# Substitutions in a nanobody designed against a Clostridium 2'-5' RNA ligase family protein

The target is a 2'-5' RNA ligase family protein from Clostridium.

Target sequence: MVVKHITTSEVNEHLKKVLDGIRPFRLTLQEIVKVDNPLGMYLFLDIKQGNKEIKKMNLKLYTGILQIYKPAWLNQETFMPHMTIGNFTSREDLNIAFKDTELIKESFSTIVDKISVEIIDENEDSIIEMEIDLRDE

Starting nanobody, numbered sequentially along the chain: QVKLQESGGGLVQPGESLTLSCAVSVRLSIVLTMGWYRQAPGKQREMVASISLDGSTNYLDSVKGRFTVSRDNTKNTVKLQMNSLKPEDTAIYYCNARVNQYNLFPDYWGQGTQVTVSS

Computed backbone of the complex, before any changes:
């Protein structure tokens, strides 16, 4: 296997190409999910609408020059899109927060019309490198 | 939360067979890898057999041809068929599962079941 040296410019051009033609789509977040496992304690909002679009887009990213970087576990069945709304270090705090929120039935919807490309700096802060609009034409 | 329970261990004579079973408390469709490990007294735990979500299997060289791992998604169980058992196979056998929980892949372990092959 040959590992290619890939520049940031080549990645950005690839992303523009594979995302070209992807139309804006509706994203609906609904249902609080508690995760308590050896790797962490979280509250998530699950995705009720837009899952298929996010999964499809995610797999398109791992084509061409990025194909060799696709994690072996990653496919349309195993990728679980979600939104993190809480990260906890105490199980008591997690359980209190979940109990306070689990009856929320409201959904949160938006139209996804752009994708941000971010670089994570040494402070683990996100720096937006570019934005790609999701428009026909 | 995710619980694994082994069964089927026991005392047998050389050349006999045993079937180990592992009951898993979650759907196997979210379990990326199931495996059987063993640990003899004074030795390190070693992988004996594993089966991935796609059905591919791996075996420790010393058990190839004698042991078969399988999964039954309808019963949420993983089995290890152990044939032609030898005294060297004596160990506590542990079930392991690597589970997909929102793109986190924690490992879960059973409590173990003793297999003893008399010498």
């Amino acid at each position: 296997m040959v590992v290619k040296h890939i520049t940031t410019s080549e990645v950005n051009e690839h992303l523009k190409k594979v995302l070209d033609g992807i139309r804006p789509f509706r994203l609906t977040l609904q249902e609080i999910v508690k995760v308590d496992n050896p790797l962490g304690m979280y509250l998530f909002l699950d995705i009720k609408q837009g899952n298929k679009e996010i999964k499809k887009m995610n797999l398109k990213l791992y084509t061409g020059i990025l194909q060799i970087y696709k994690p072996a576990w990653l496919n349309q069945e195993t990728f679980m899109p979600h939104m993190t709304i809480g990260n906890f270090t105490s199980r008591e705090d997690l359980n209190i927060a979940f109990k306070d929120t689990e009856l929320i039935k409201e959904s949160f919807s938006t139209i996804v019309d752009k994708i941000s490309v971010e670089i994570i700096d040494e402070n683990e802060d996100s720096i937006i490198e570019m934005e790609i609009d999701l428009r026909d034409e | 939360q995710v619980k694994l329970q082994e069964s089927g261990g026991g005392l047998v004579q050389p050349g006999e067979s045993l079937t180990l079973s592992c009951a898993v408390s979650v759907r196997l469709s979210i379990v990326l890898t199931m495996g059987w490990y063993r640990q003899a007294p004074g030795k390190q735990r070693e992988m004996v057999a594993s089966i991935s979500l796609d059905g591919s299997t791996n075996y420790l060289d010393s058990v190839k041809g004698r042991f078969t791992v399988s999964r039954d998604n309808t019963k949420n169980t993983v089995k290890l068929q152990m044939n032609s058992l030898k005294p060297e196979d004596t160990a506590i056998y542990y079930c392991n599962a690597r589970v997909n929980q929102y793109n986190l892949f924690p490992d879960y372990w059973g409590q173990g079941t003793q297999v003893t092959v008399s010498s």

All structures are computer models, and their effects on binding are predicted rather than measured.

## Trial 1: Leu32 to Phe and Tyr102 to His

Predicted binding is much weaker than for the starting design. Originally, Leu32 in CDR1 rests on the target's Trp73, and Tyr102 in CDR3 lies against target residues Val33, Val35, Phe44 and His82. The smaller, more polar histidine may cover that largely hydrophobic patch poorly, but the variant has no reliable pose and either substitution could be responsible.

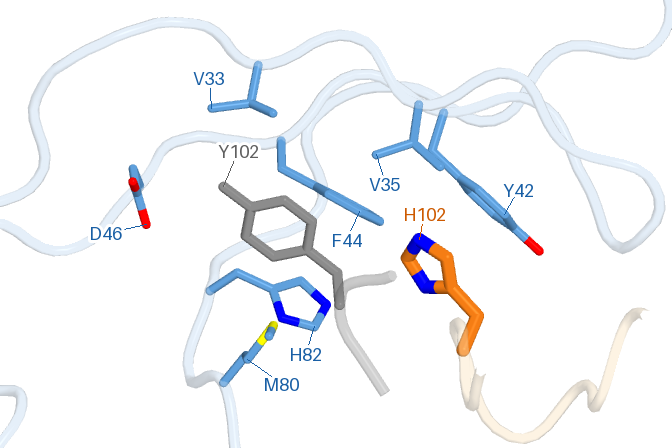
Tyr102 to His, overlaid on the earlier pose near target Val33, Val35, Phe44 and His82, with the old side chain gray, the new one orange and target residues blue. Here and below, any dashes link polar atoms that lie close in one sampled model; only those that persist from model to model count as bonds in the text.

## Trial 2: Tyr102 to Ser and Phe105 to Ile

Predicted affinity decreases sharply. Two CDR3 rings are removed: Tyr102 from its patch and Phe105 from the target's Trp73. Isoleucine remains hydrophobic, whereas serine offers little packing surface, but the new contacts are too uncertain to interpret. The starting design is retained.

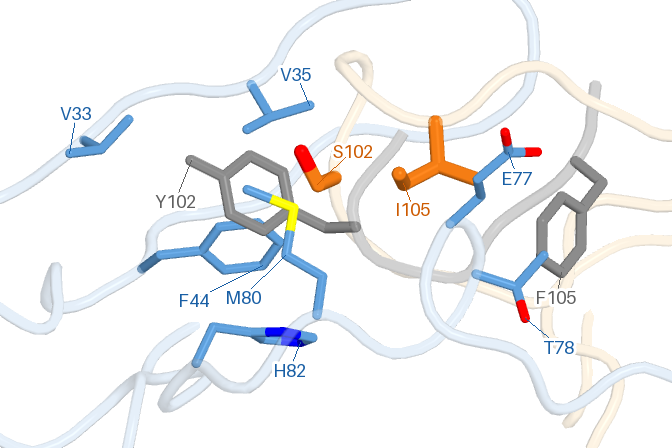
Tyr102 to Ser and Phe105 to Ile, with target Val33, Val35, Phe44 and His82.

## Trial 3: Tyr102 to Gly, Leu104 to Asp and Phe105 to Tyr

The combination has far lower predicted affinity. Glycine leaves position 102 without a side chain, aspartate puts a charge where Leu104 touches the target's Tyr42, and tyrosine adds a hydroxyl to the ring beside target Trp73. Lost hydrophobic packing is a plausible cause, although no dependable pose confirms it.

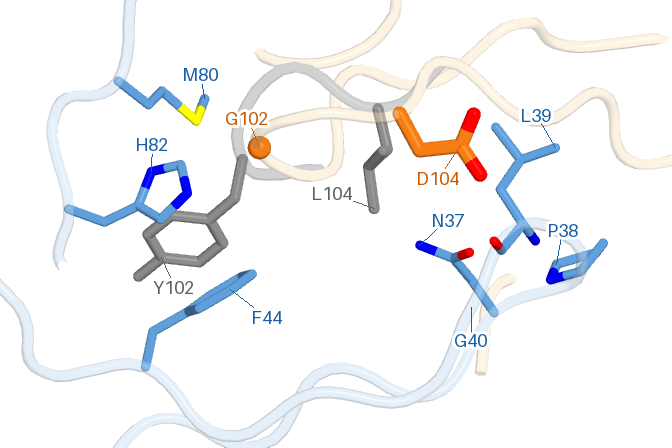
Tyr102 to Gly and Leu104 to Asp, overlaid on the earlier pose near target Asn37, Leu39, Phe44 and His82.

## Trial 4: Leu53 to Val and Asn103 to Glu

Predicted binding is greatly reduced. Leu53 in CDR2 only grazes the target's Thr78, while Asn103 in CDR3 nestles against target Trp73, Phe79 and Met80 and hydrogen-bonds to the Met80 backbone. Glutamate is longer, charged and lacks the amide donor, making it the likelier cause. Its effect is not isolated, however, and the variant's placement is unresolved.

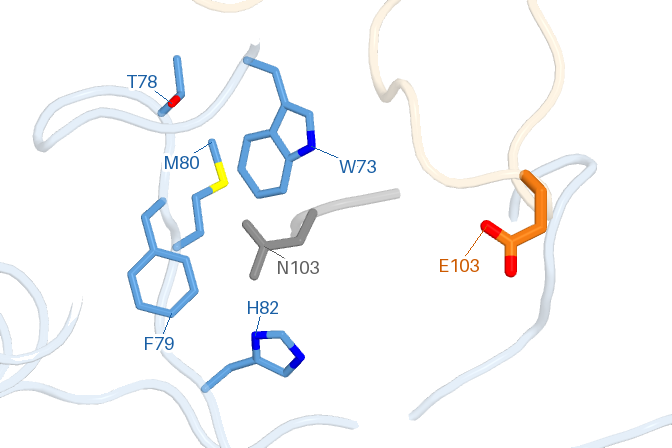
Asn103 to Glu, overlaid on the earlier pose beside target Trp73, Phe79 and Met80.

## Trial 5: Phe105 to Glu

This substitution makes predicted binding much weaker, and the starting design remains the best design so far. Phe105 provides a nonpolar surface for the target's Trp73. The variant cannot be positioned with confidence, but a carboxylate probably pairs poorly with the indole face and is costly to withdraw from water.

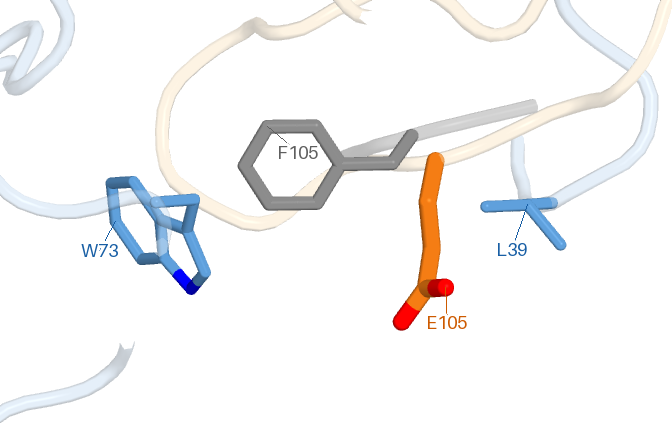
Phe105 to Glu, overlaid on the earlier pose beside target Leu39 and Trp73.

## Trial 6: Leu28 to Lys and Ser29 to Ala

Predicted affinity increases, and this variant becomes the best design so far. Neither original CDR1 residue contacts the target consistently. Lys28 now forms salt bridges with target Glu31 and Asp46 and leans on Val33, despite the like charge of target Lys48 nearby. The binder's Ile30 and Leu32 also reach target Thr78, and Tyr102 gains a hydrogen bond to target Asp46. Ala29 makes no lasting contact, so charge pairing is the more evident explanation, though the two effects are not separated.

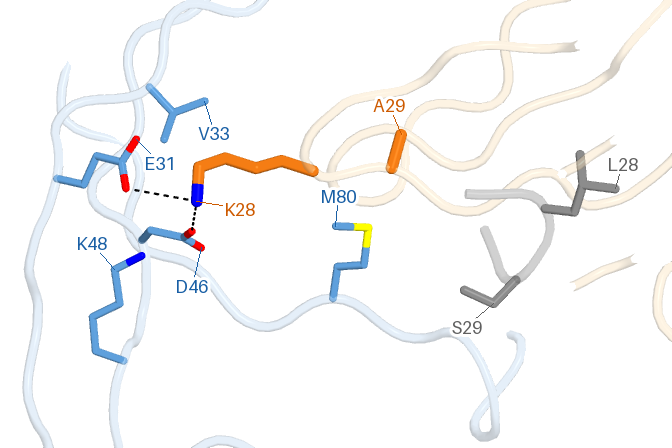
Leu28 to Lys and Ser29 to Ala, with the old binder overlaid on the new pose, near target Glu31, Val33, Asp46 and Lys48.

## Trial 7: Tyr102 to Phe

Predicted binding is essentially unchanged from the trial 6 design, which is kept. Phenylalanine preserves the packing against target Val33, Val35, Phe44, Asp46, Met80 and His82 but loses the hydrogen bond to Asp46. The binder's Lys28 meanwhile settles against target Glu31 and Asp46. The ring therefore appears to matter more than its hydroxyl.

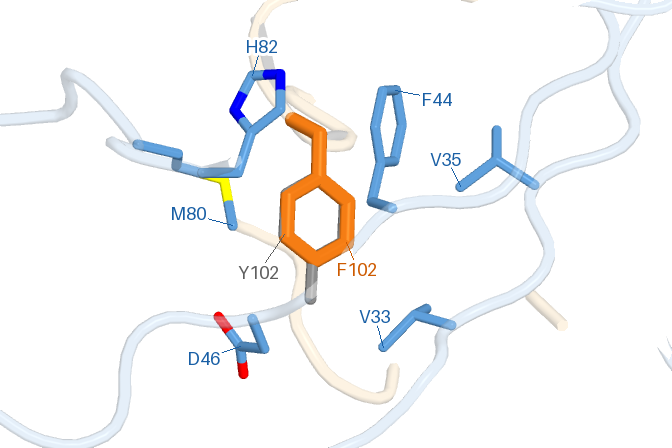
Tyr102 to Phe among target Val33, Val35, Phe44, Asp46, Met80 and His82.

## Trial 8: Leu32 to Ile and Pro106 to Thr

Predicted affinity stays about level, and neither substitution is adopted. Ile32 touches the target's Thr78 as leucine does. In CDR3, Pro106 lies along target Asn37, Pro38 and Leu39, whereas threonine keeps the Pro38 contact and hydrogen-bonds to Asn37. The binder's Gln101 and Leu104 pick up target Val35 and Asn37, respectively, while its Asn100 leaves target Met80. These gains and losses may cancel.

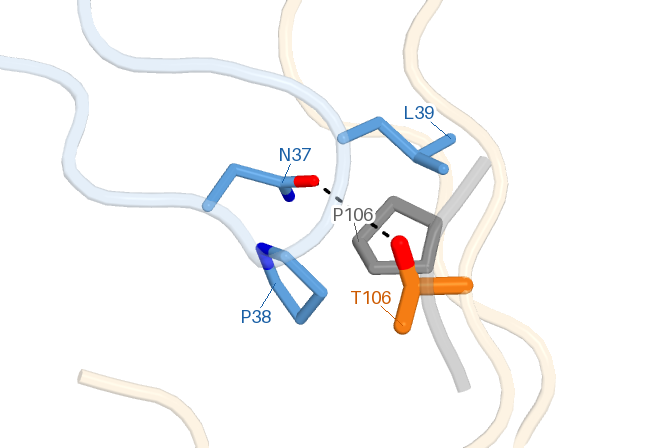
Pro106 to Thr beside target Asn37, Pro38 and Leu39.

## Trial 9: Pro106 to Ala

There is no appreciable change in predicted binding, so the trial 6 design stands. The small alanine reaches only Pro38 on the target. The binder's Gln101, Leu104 and Asn100 shift their contacts as in trial 8, and Lys28 packs against target Asp46. Proline's rigid ring seems dispensable here, perhaps because its neighbors compensate.

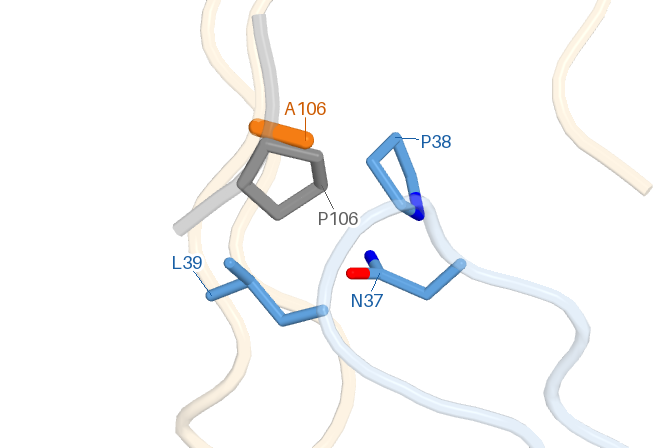
Pro106 to Ala beside target Asn37, Pro38 and Leu39.

## Trial 10: Lys28 to Arg, Leu32 to Tyr and Tyr102 to Gln

Predicted affinity is far lower than for the best design so far. Arginine preserves the charge that pairs with target Glu31 and Asp46, tyrosine adds bulk beside target Thr78, and glutamine replaces the ring at 102 with a flexible polar chain. Loss of that ring is a reasonable suspect, but without a trustworthy pose the cause remains open.

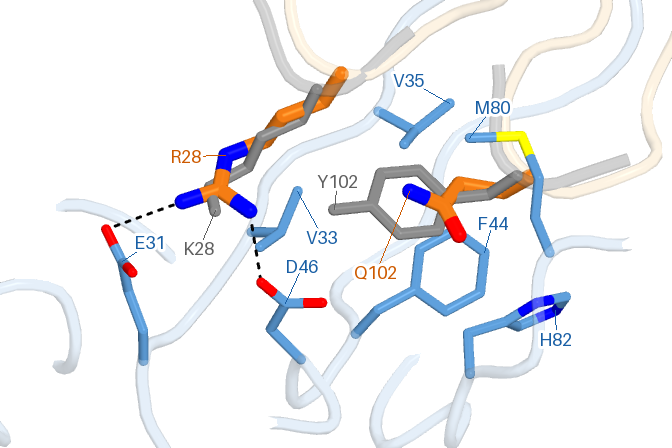
Tyr102 to Gln and Lys28 to Arg, with target Glu31, Val33, Phe44 and Asp46.

## Trial 11: Phe105 to Leu

Predicted binding is improved, and Leu105 is carried forward with Lys28 and Ala29. Leucine keeps phenylalanine's contact with the target's Trp73. The binder's Leu32 and Asn100 now meet that tryptophan too, although Asn100 loses target Met80. A smaller nonpolar side chain may let these neighbors close around the indole.

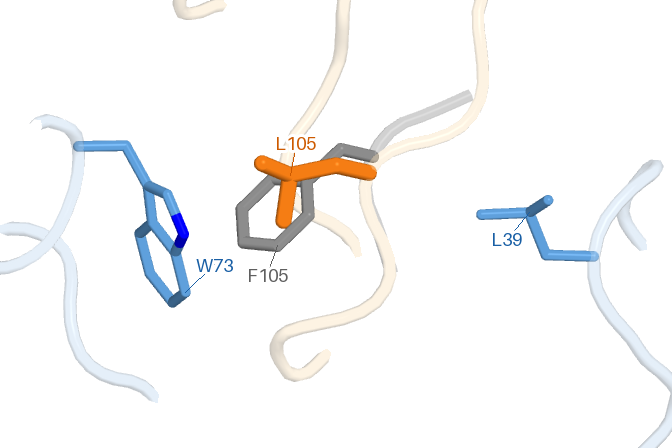
Phe105 to Leu near target Leu39 and Trp73.

## Trial 12: Ala29 to Val, Tyr102 to Phe and Asn103 to Lys

Relative to the trial 11 design, predicted affinity decreases steeply. Ala29 only brushes the target's Met80, and Phe102 is tolerated alone in trial 7. Suspicion thus falls mainly on Lys103, which replaces a compact amide bonded to the target's Met80 backbone with a long, charged chain. No credible pose emerges, and crowding by Val29 cannot be excluded.

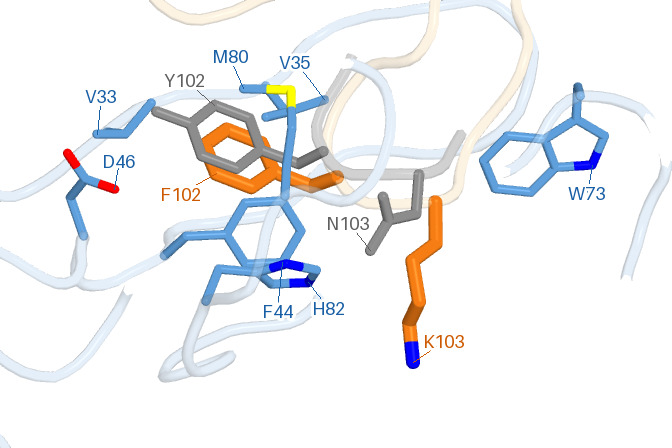
Tyr102 to Phe and Asn103 to Lys, with target Phe44, Asp46, Trp73 and Met80.

## Trial 13: Lys28 to His, Leu105 to Pro and Pro106 to Ile

Predicted binding is stronger, and all three substitutions enter the best design so far. His28 trades lysine's salt bridges for a hydrogen bond to target Glu31, keeps the Val33 contact and avoids a full positive charge near target Lys48. Pro105 still rests on target Trp73, and Ile106 still spans target Asn37, Pro38 and Leu39.

The binder's Leu104 gains a backbone hydrogen bond to target Asn37 and contact with Leu39. Its Gln101 exchanges a bond to target Asn37 for packing on Val35, and its Tyr108 leaves target Pro38. Moving the proline may seat CDR3 more favorably, but no single substitution can be credited.

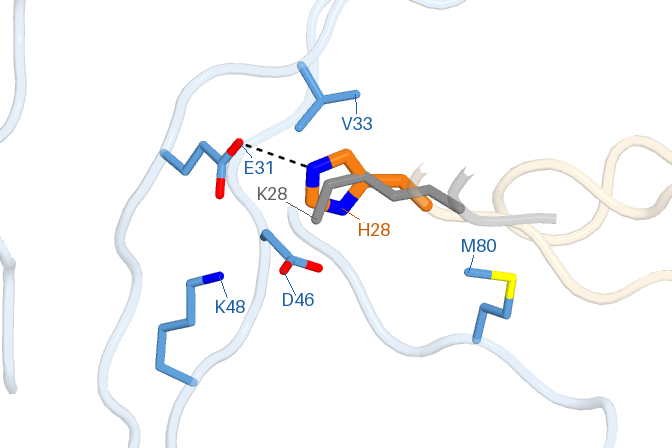
Lys28 to His near target Glu31, Val33, Asp46 and Lys48.

## Trial 14: Tyr102 to His

Predicted binding is reduced compared with the trial 13 design. Histidine keeps target Phe44 and His82, touches Tyr42 and hydrogen-bonds to Asn37, but gives up Val33, Val35, Asp46 and Met80. The binder's Gln101 regains its bond to target Asn37, while Leu104 loses its own, along with its packing on target Tyr42 and Phe44. The new polar contacts apparently do not repay the lost hydrophobic coverage, and tyrosine is retained.

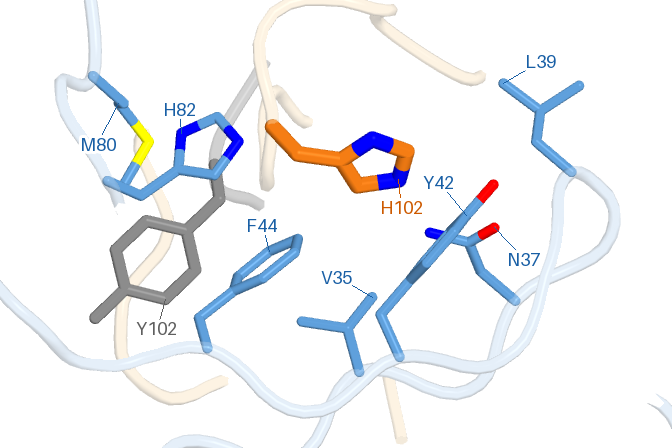
Tyr102 to His among target Val35, Asn37, Tyr42, Phe44 and His82.

## Trial 15: Tyr102 to Pro

Predicted affinity is much lower. Proline touches target Phe44, Met80 and His82 but falls short of Val33, Val35 and Asp46. The binder's Gln101 also loses target Val35, and its Leu104 loses target Tyr42 and the backbone bond to Asn37. Proline is probably too short for this patch and may distort the loop.

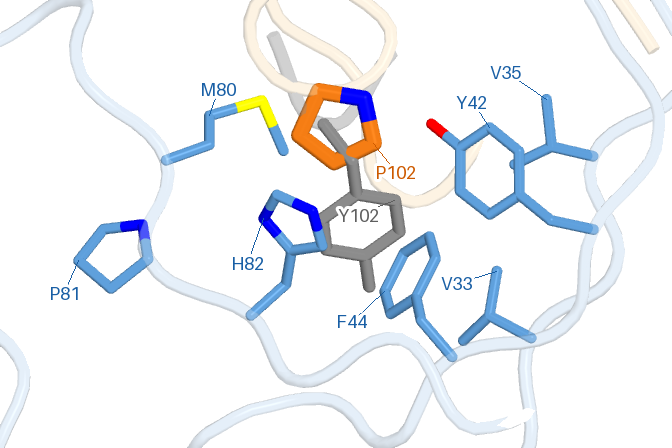
Tyr102 to Pro among target Val33, Val35, Phe44, Met80 and His82.

## The final design and what the target favors

The best design overall comes from trial 13 and carries Leu28 to His, Ser29 to Ala, Phe105 to Pro and Pro106 to Ile. Its interface is modelled with confidence, and its predicted binding is far stronger than that of the starting design.

Final sequence: QVKLQESGGGLVQPGESLTLSCAVSVRHAIVLTMGWYRQAPGKQREMVASISLDGSTNYLDSVKGRFTVSRDNTKNTVKLQMNSLKPEDTAIYYCNARVNQYNLPIDYWGQGTQVTVSS

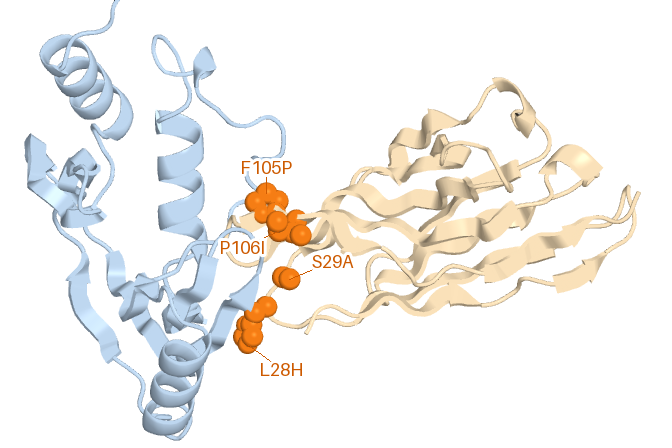
The final complex, with the target pale blue, the binder pale orange and side chains that differ from the start as orange spheres.

The predictions favor an interface carried mainly by CDR3. Binder position 102 calls for tyrosine or phenylalanine to cover the target's strand residues Val33, Val35 and Phe44 and the neighboring Met80 and His82. Asn103 is best kept for its bond to the target's Met80 backbone, and Leu104 for its packing on target Leu39, Tyr42 and Phe44, though neither is varied alone. Position 105 favors a compact nonpolar side chain, leucine or, in the final combination, proline, against target Trp73. Position 106 is more permissive, accepting alanine, threonine or isoleucine beside target Pro38.

In CDR1, the favored designs place lysine or histidine at 28 as a partner for target Glu31, which also forms a salt bridge with the binder's Arg27 in the final model. The aliphatic Ile30 and Leu32 add packing around target Thr78.

The predictions most clearly disfavor histidine or proline at binder position 102 and glutamate at 105. Serine, glycine or glutamine at 102, a charge at 103 or 104, and an aromatic ring at 32 also warrant caution, although they appear only in combinations with much weaker predicted binding.